The target is Response regulatory domain-containing protein.

Target sequence: MVRSAHSLSRKLLILCVEDNEVQLRLRKLVLERDGYFVVSACNATEALRVFRKNPVCLVLTDHTLRGATGTQLAARMKRLKPEVPIVLYSGRPPESMGPVDCYIHKSESVEHFLSMIGDLVTRSAK

Starting binder: MDRDELRDLTRAIIRRLIRMVRKALSASSGSSRSRRLYRELKDFLRQVLWVFKYLFERARESQ

Modelled complex:
Amino acid sequence: MVRSAHSLSRKLLILCVEDNEVQLRLRKLVLERDGYFVVSACNATEALRVFRKNPVCLVLTDHTLRGATGTQLAARMKRLKPEVPIVLYSGRPPESMGPVDCYIHKSESVEHFLSMIGDLVTRSAK
Amino acid sequence: MDRDELRDLTRAIIRRLIRMVRKALSASSGSSRSRRLYRELKDFLRQVLWVFKYLFERARESQ
Repeated sequence: MVRSAHSLSRKLLILCVEDNEVQLRLRKLVLERDGYFVVSACNATEALRVFRKNPVCLVLTDHTLRGATGTQLAARMKRLKPEVPIVLYSGRPPESMGPVDCYIHKSESVEHFLSMIGDLVTRSAK
Repeated sequence: MDRDELRDLTRAIIRRLIRMVRKALSASSGSSRSRRLYRELKDFLRQVLWVFKYLFERARESQ
């Protein structure tokens, strides 16, 4: 039996940005099994296009992207839709958070990762 | 997840892992590139293990 935040109203859309396609597949698998819809992008340009065209409720981005950093991407996304929480998901802490709402280390357990995502999604729905 | 999806994912994981190891071994020992590649490899393996643990636990709960 699935117990997730999305069962309360309607399915929520998360945008995952990561240049490692296998990691994108793993992340999508986890989030989808927890009840989210997931769209993915492998670079900042694609991420912005998808972000503009879809009702994204949360962005989960790696810090190291081809041609950009996750914090640079976050700055652009906040100019488009400032209400959408942006999570930096990285194996290294950023030098500064910038416009990022939350940082999650890639070593976090899946359970803790999902808990942090759920908190942000619930908070932003207000 | 069906068997075909799991098989495909496993193959993709293995192929990516081999590629990452080859890159890490080709880097000069002790370089910043080498340290970055090793860290990326470690993070990838951790992600794979955590995801499979999660999927296994969810499969047991649905039984």

All structures and binding effects here are computed predictions, not measurements.

## Trial 1: Two tryptophans

With I13->W/V48->W, the binder is predicted to bind far less readily than the starting design. Both original side chains graze target L26, one from each binder helix, and I13 also brushes target V22. The variant cannot be placed reliably, perhaps because the large rings crowd this spot. The starting design remains the current lead.

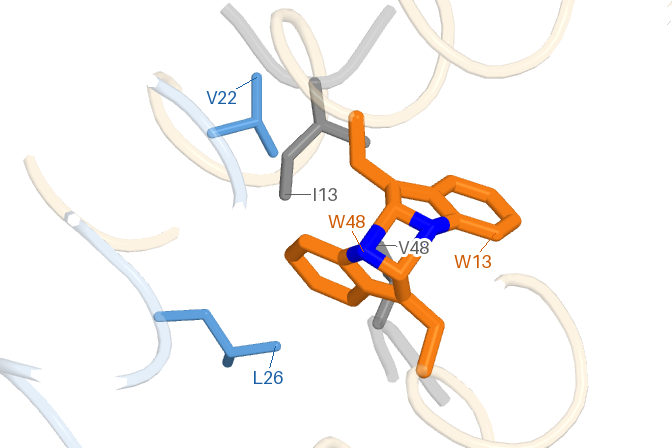
I13->W/V48->W, with old side chains in gray, new ones in orange and target V22 and L26 in blue. Here and below, any dashes link polar atoms that lie close in one sampled model; the text counts only contacts that most of the models share.

## Trial 2: Tyrosines and a valine

The I13->Y/R39->Y/Q47->V variant is expected to bind much less strongly than the current lead and is dropped. Binder Q47, on helix 2, hydrogen-bonds to target Y89 and the K106 backbone, which valine's side chain cannot do. With no dependable model of the complex, however, no single edit can be blamed.

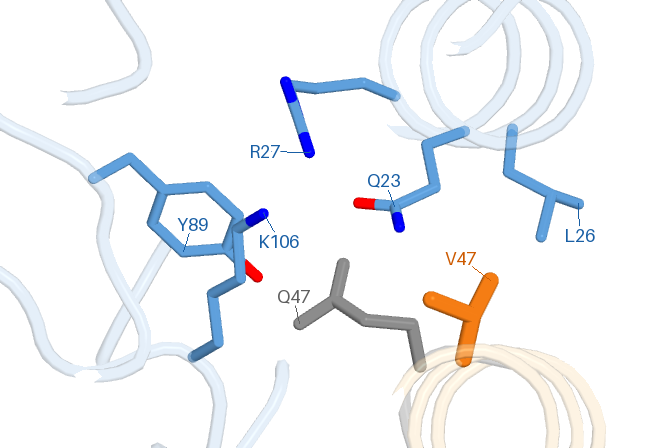
Q47->V with target Q23, Y89 and K106.

## Trial 3: Helix 2 arginines

With R39->K/R58->G applied, predicted binding is maintained, and the current lead stays. Binder R39 sits near like-charged target R92, while lysine grazes target G91. Glycine gives up a salt bridge to target D34, but binder Y54 and L55 gain contacts with target R33, which may compensate.

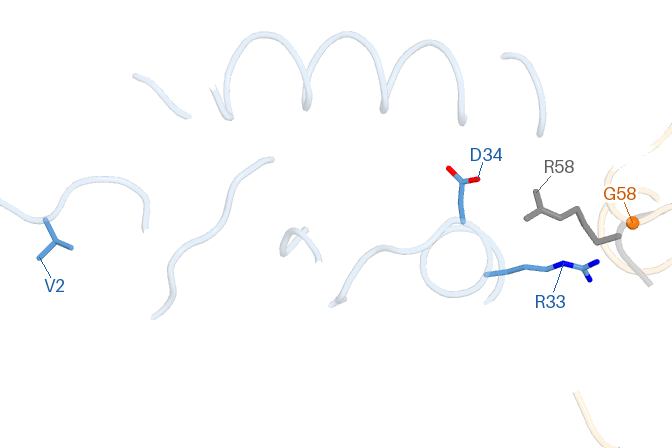
R58->G with target R33 and D34.

## Trial 4: Aromatics on helix 1

With D8->Y/R16->W, modelled binding weakens sharply, so neither edit is kept. They replace a salt bridge to target R25 and a flexible side chain resting on target V22. Bulky rings may fit poorly here, though the variant's placement is too uncertain to tell.

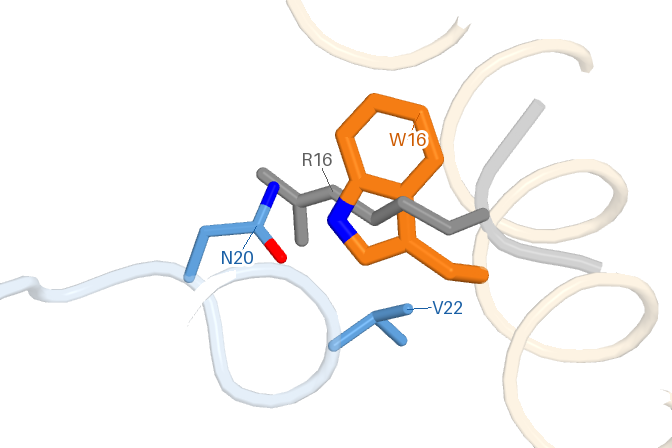
R16->W with target N20 and V22.

## Trial 5: Alanines in and out

Carrying A12->L/Y54->A/E61->A, the modelled complex appears far less stable than the current lead, which stays. Binder Y54 covers target V30, V110 and L114, A12 skims target V22 and R25, and E61 has no lasting contact. No reliable arrangement emerges. Uncovering the hydrophobic patch is a plausible cause, as is crowding by the new leucine.

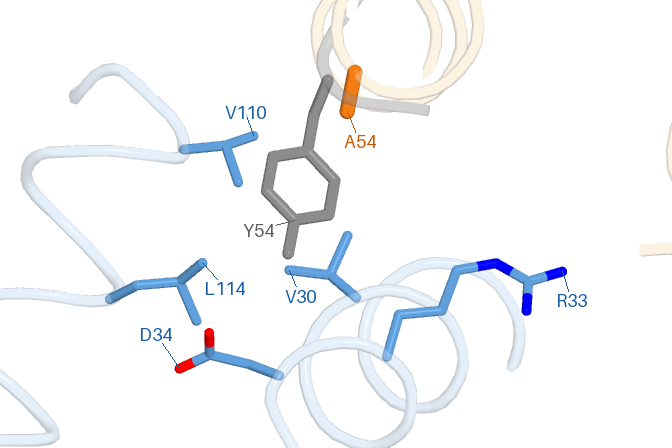
Y54->A overlaid on the earlier design's pose, with target V30, V110 and L114.

## Trial 6: Positions 20, 44 and 53

M20->R/F44->L/K53->H makes for a much worse predicted binder and is discarded. Of the original residues, only F44 consistently touches the target, at V22 and Q23. Leucine may not fill the ring's place, but there is no trustworthy structure to confirm this.

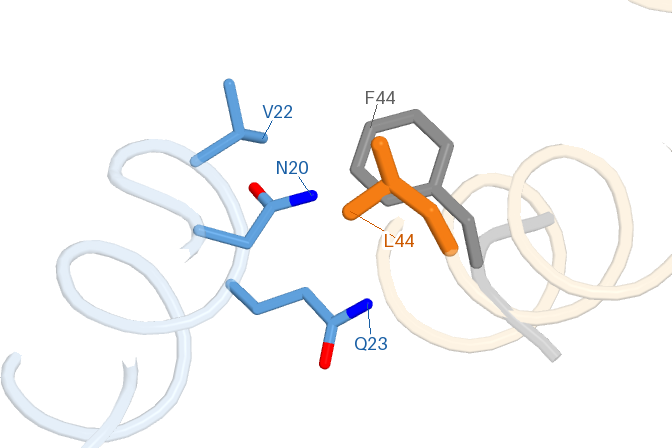
F44->L with target N20, V22 and Q23.

## Trial 7: Two charges removed

With R36->M/D43->V, the binder is predicted to bind more readily. Binder position 36 makes no stable contact either way. D43 only grazes target G91, whereas valine settles against target K106. Binder Q47 and W50 gain hydrogen bonds to target Q23 and the S107 backbone respectively, while binder D8 loses its salt bridge. Nonpolar packing probably helps, although neither edit is tested alone. This variant becomes the current lead.

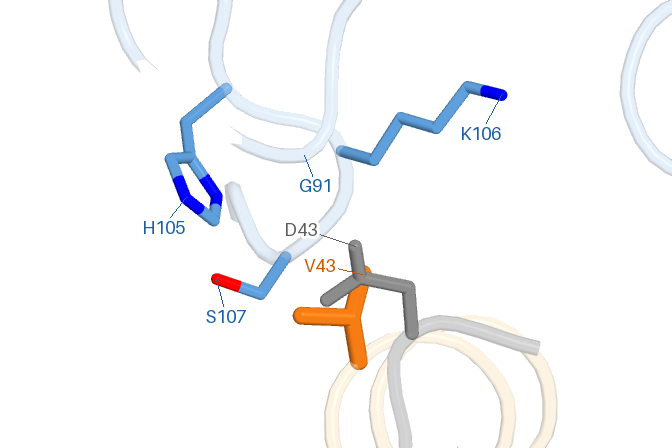
D43->V with target G91 and K106.

## Trial 8: Polar residues on helix 2

The V48->K/W50->Q variant is computed to bind far less strongly than the current lead and is set aside. Lysine hydrogen-bonds to target Q23 and lies against L26, but glutamine loses tryptophan's bond to the target S107 backbone and its packing on S109. Binder F44, Q47 and V51 also lose contacts, suggesting a wider disturbance.

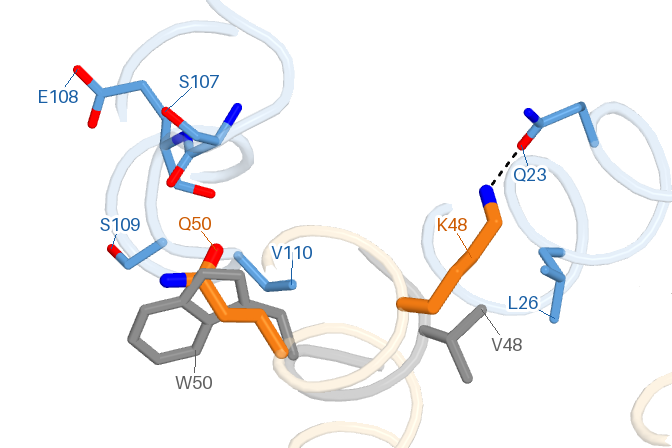
V48->K/W50->Q with target Q23, L26, S107 and S109.

## Trial 9: Leucine and tyrosine

With R16->L/V51->Y applied, binding is expected to stay about level, and the current lead is retained. Leucine keeps contact with target V22 but not N20, and tyrosine trades target V30 for L29 while keeping L26. The binder shifts, and its gains and losses elsewhere seem to cancel.

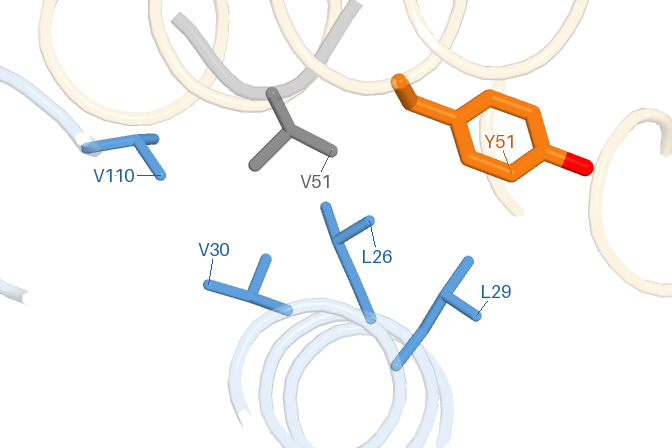
V51->Y with target L26, L29 and V30.

## Trial 10: Positions 5, 9 and 46

With E5->I/L9->A/R46->D, predicted binding falls steeply, and the edits are dropped. Binder L9 rests on target R25 and L26, whereas the new alanine and isoleucine only skim that helix. Binder L55 also leaves target L29. Aspartate adds a hydrogen bond to target S107, apparently too little to offset the lost packing.

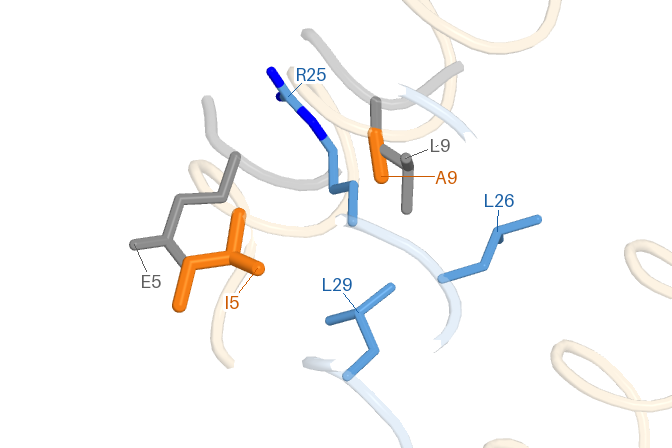
E5->I/L9->A with target R25, L26 and L29.

## Trial 11: Three charges added

Carrying A12->D/W50->E/Y54->R, the computed complex appears much less stable than the current lead, which stands. Aspartate and arginine form salt bridges with target R25 and D34 respectively. However, binder position 50 loses its bond to the target S107 backbone, and position 54 stops packing against target R33 and L114. Exposed charge pairs may be poor substitutes for those contacts.

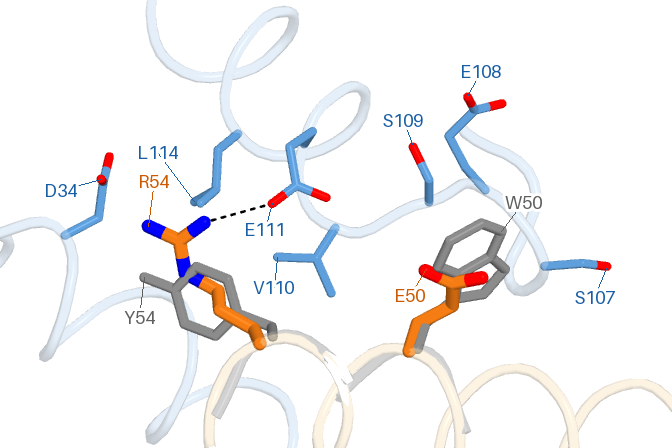
W50->E/Y54->R with target D34, S107, V110 and L114.

## Trial 12: Neighbouring helical turns

V51->Y/L55->M makes for a worse predicted binder and is not kept. Tyrosine again meets target L26 and L29, but methionine loses leucine's hold on target L29, and binder L9, R46 and Q47 shed contacts. The same tyrosine is tolerated in trial 9, which casts suspicion on methionine, though that trial also changes binder R16.

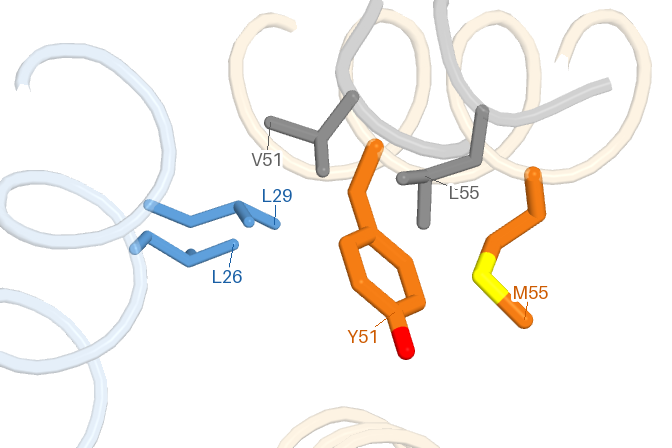
V51->Y/L55->M with target L26 and L29, the old binder overlaid on the new pose.

## Trial 13: Positions 16, 47 and 50

With R16->H/Q47->L/W50->N, the binder is expected to bind more readily. Histidine hydrogen-bonds to target N20, where arginine only packs. Leucine gives up glutamine's hydrogen bonds and nestles against target Y89 and K106. Asparagine bonds to the target backbone at E108 as well as S107, suggesting that its short amide suits this loop. The contributions cannot be separated, and all three edits enter the current lead.

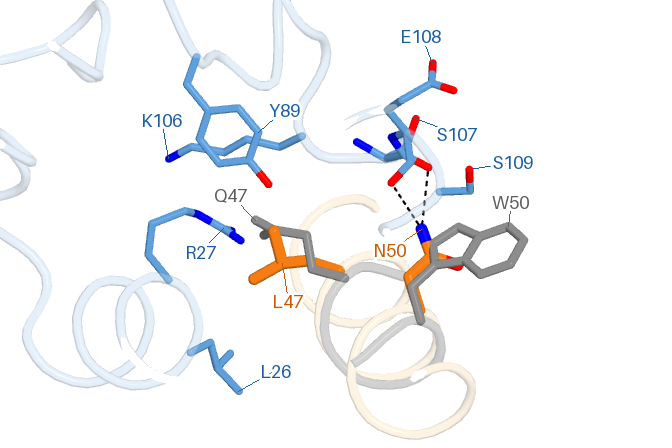
Q47->L/W50->N with target Y89, K106, S107 and E108.

## Trial 14: Peripheral charges

The E40->D/E57->R/R58->L variant is predicted to bind about as strongly as the current lead and is not adopted. Binder position 40 stays out of steady contact, arginine removes a like-charge pairing with target E111, and leucine sits more firmly on target R33. These seemingly helpful changes may lie too near the rim to matter.

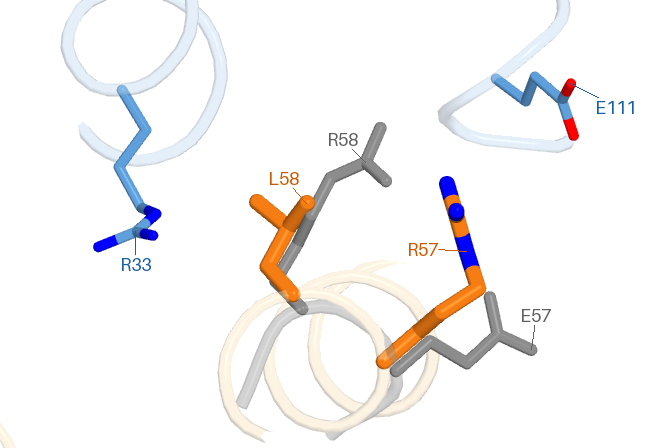
E57->R/R58->L with target R33 and E111.

## Trial 15: Hydrophobic sizes

With I13->V/L47->F applied, modelled binding is reduced, so the current lead stays. Valine packs against target L26, which isoleucine only brushes. Phenylalanine keeps target Y89 and adds Q23 and L26, but leaves K106. The contacts do not clearly explain the decline.

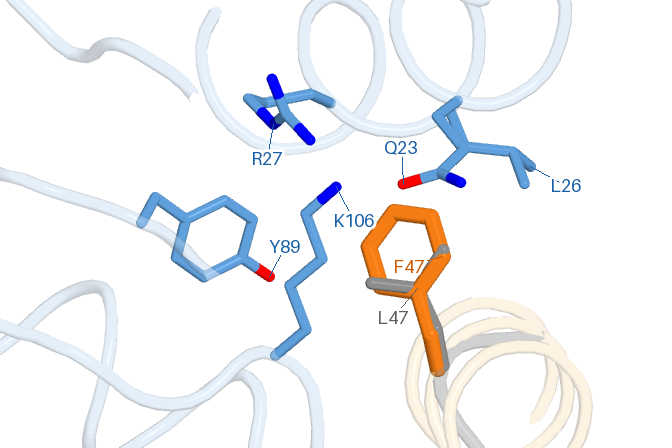
L47->F with target Q23, L26, Y89 and K106.

## Trial 16: Positions 16, 21 and 32

With H16->R/V21->I/S32->P, predicted binding holds roughly steady, and the edits are left out. Arginine loses the hydrogen bond to target N20, while binder L47 gains packing on target L26. Binder positions 21 and 32 make no lasting contact. Histidine's bond therefore seems dispensable.

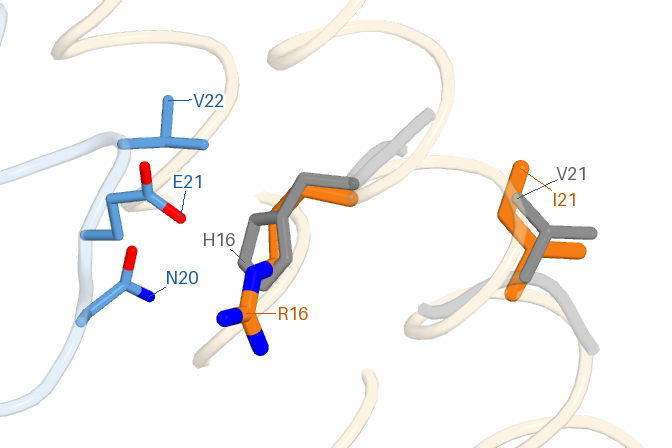
H16->R/V21->I with target N20, E21 and V22.

## The resulting design

The best design comes from trial 13 and carries R16->H/R36->M/D43->V/Q47->L/W50->N. Its interface is confidently modelled, and it is predicted to bind far better than the start.

Final binder: MDRDELRDLTRAIIRHLIRMVRKALSASSGSSRSRMLYRELKVFLRLVLNVFKYLFERARESQ

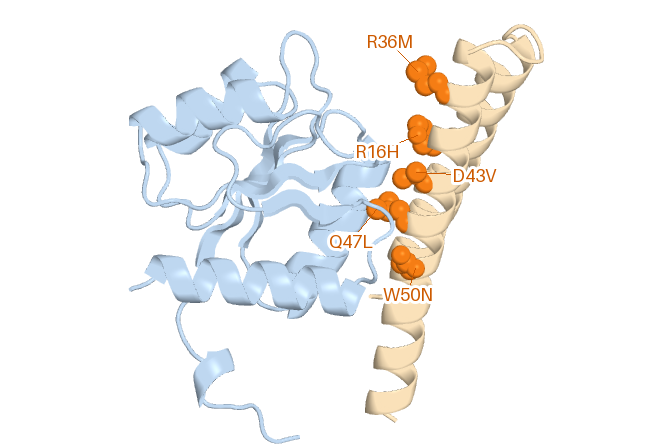
The final complex, with the target pale blue, the binder pale orange and side chains that differ from the start as orange spheres.

The predictions favor a hydrophobic face along the target helix spanning V22 to V30, supplied by binder L9, F44, V51 and L55, with binder Y54 covering target V110 and L114. Near target Y89, G91 and K106, they favor modest aliphatic side chains: valine at binder position 43 and leucine at 47. Binder position 50 appears to need a donor that reaches the target backbone at S107, as tryptophan and asparagine do and glutamine and glutamate do not. Binder position 16 accepts histidine, arginine or leucine, and changes at 39, 57 and 58 can be tolerated.

Because every trial combines edits, these preferences are inferences. The predictions argue against large rings at binder position 13, tryptophan or lysine at 48, trimming binder L9, F44 or Y54, and trading packing or backbone hydrogen bonds for salt bridges.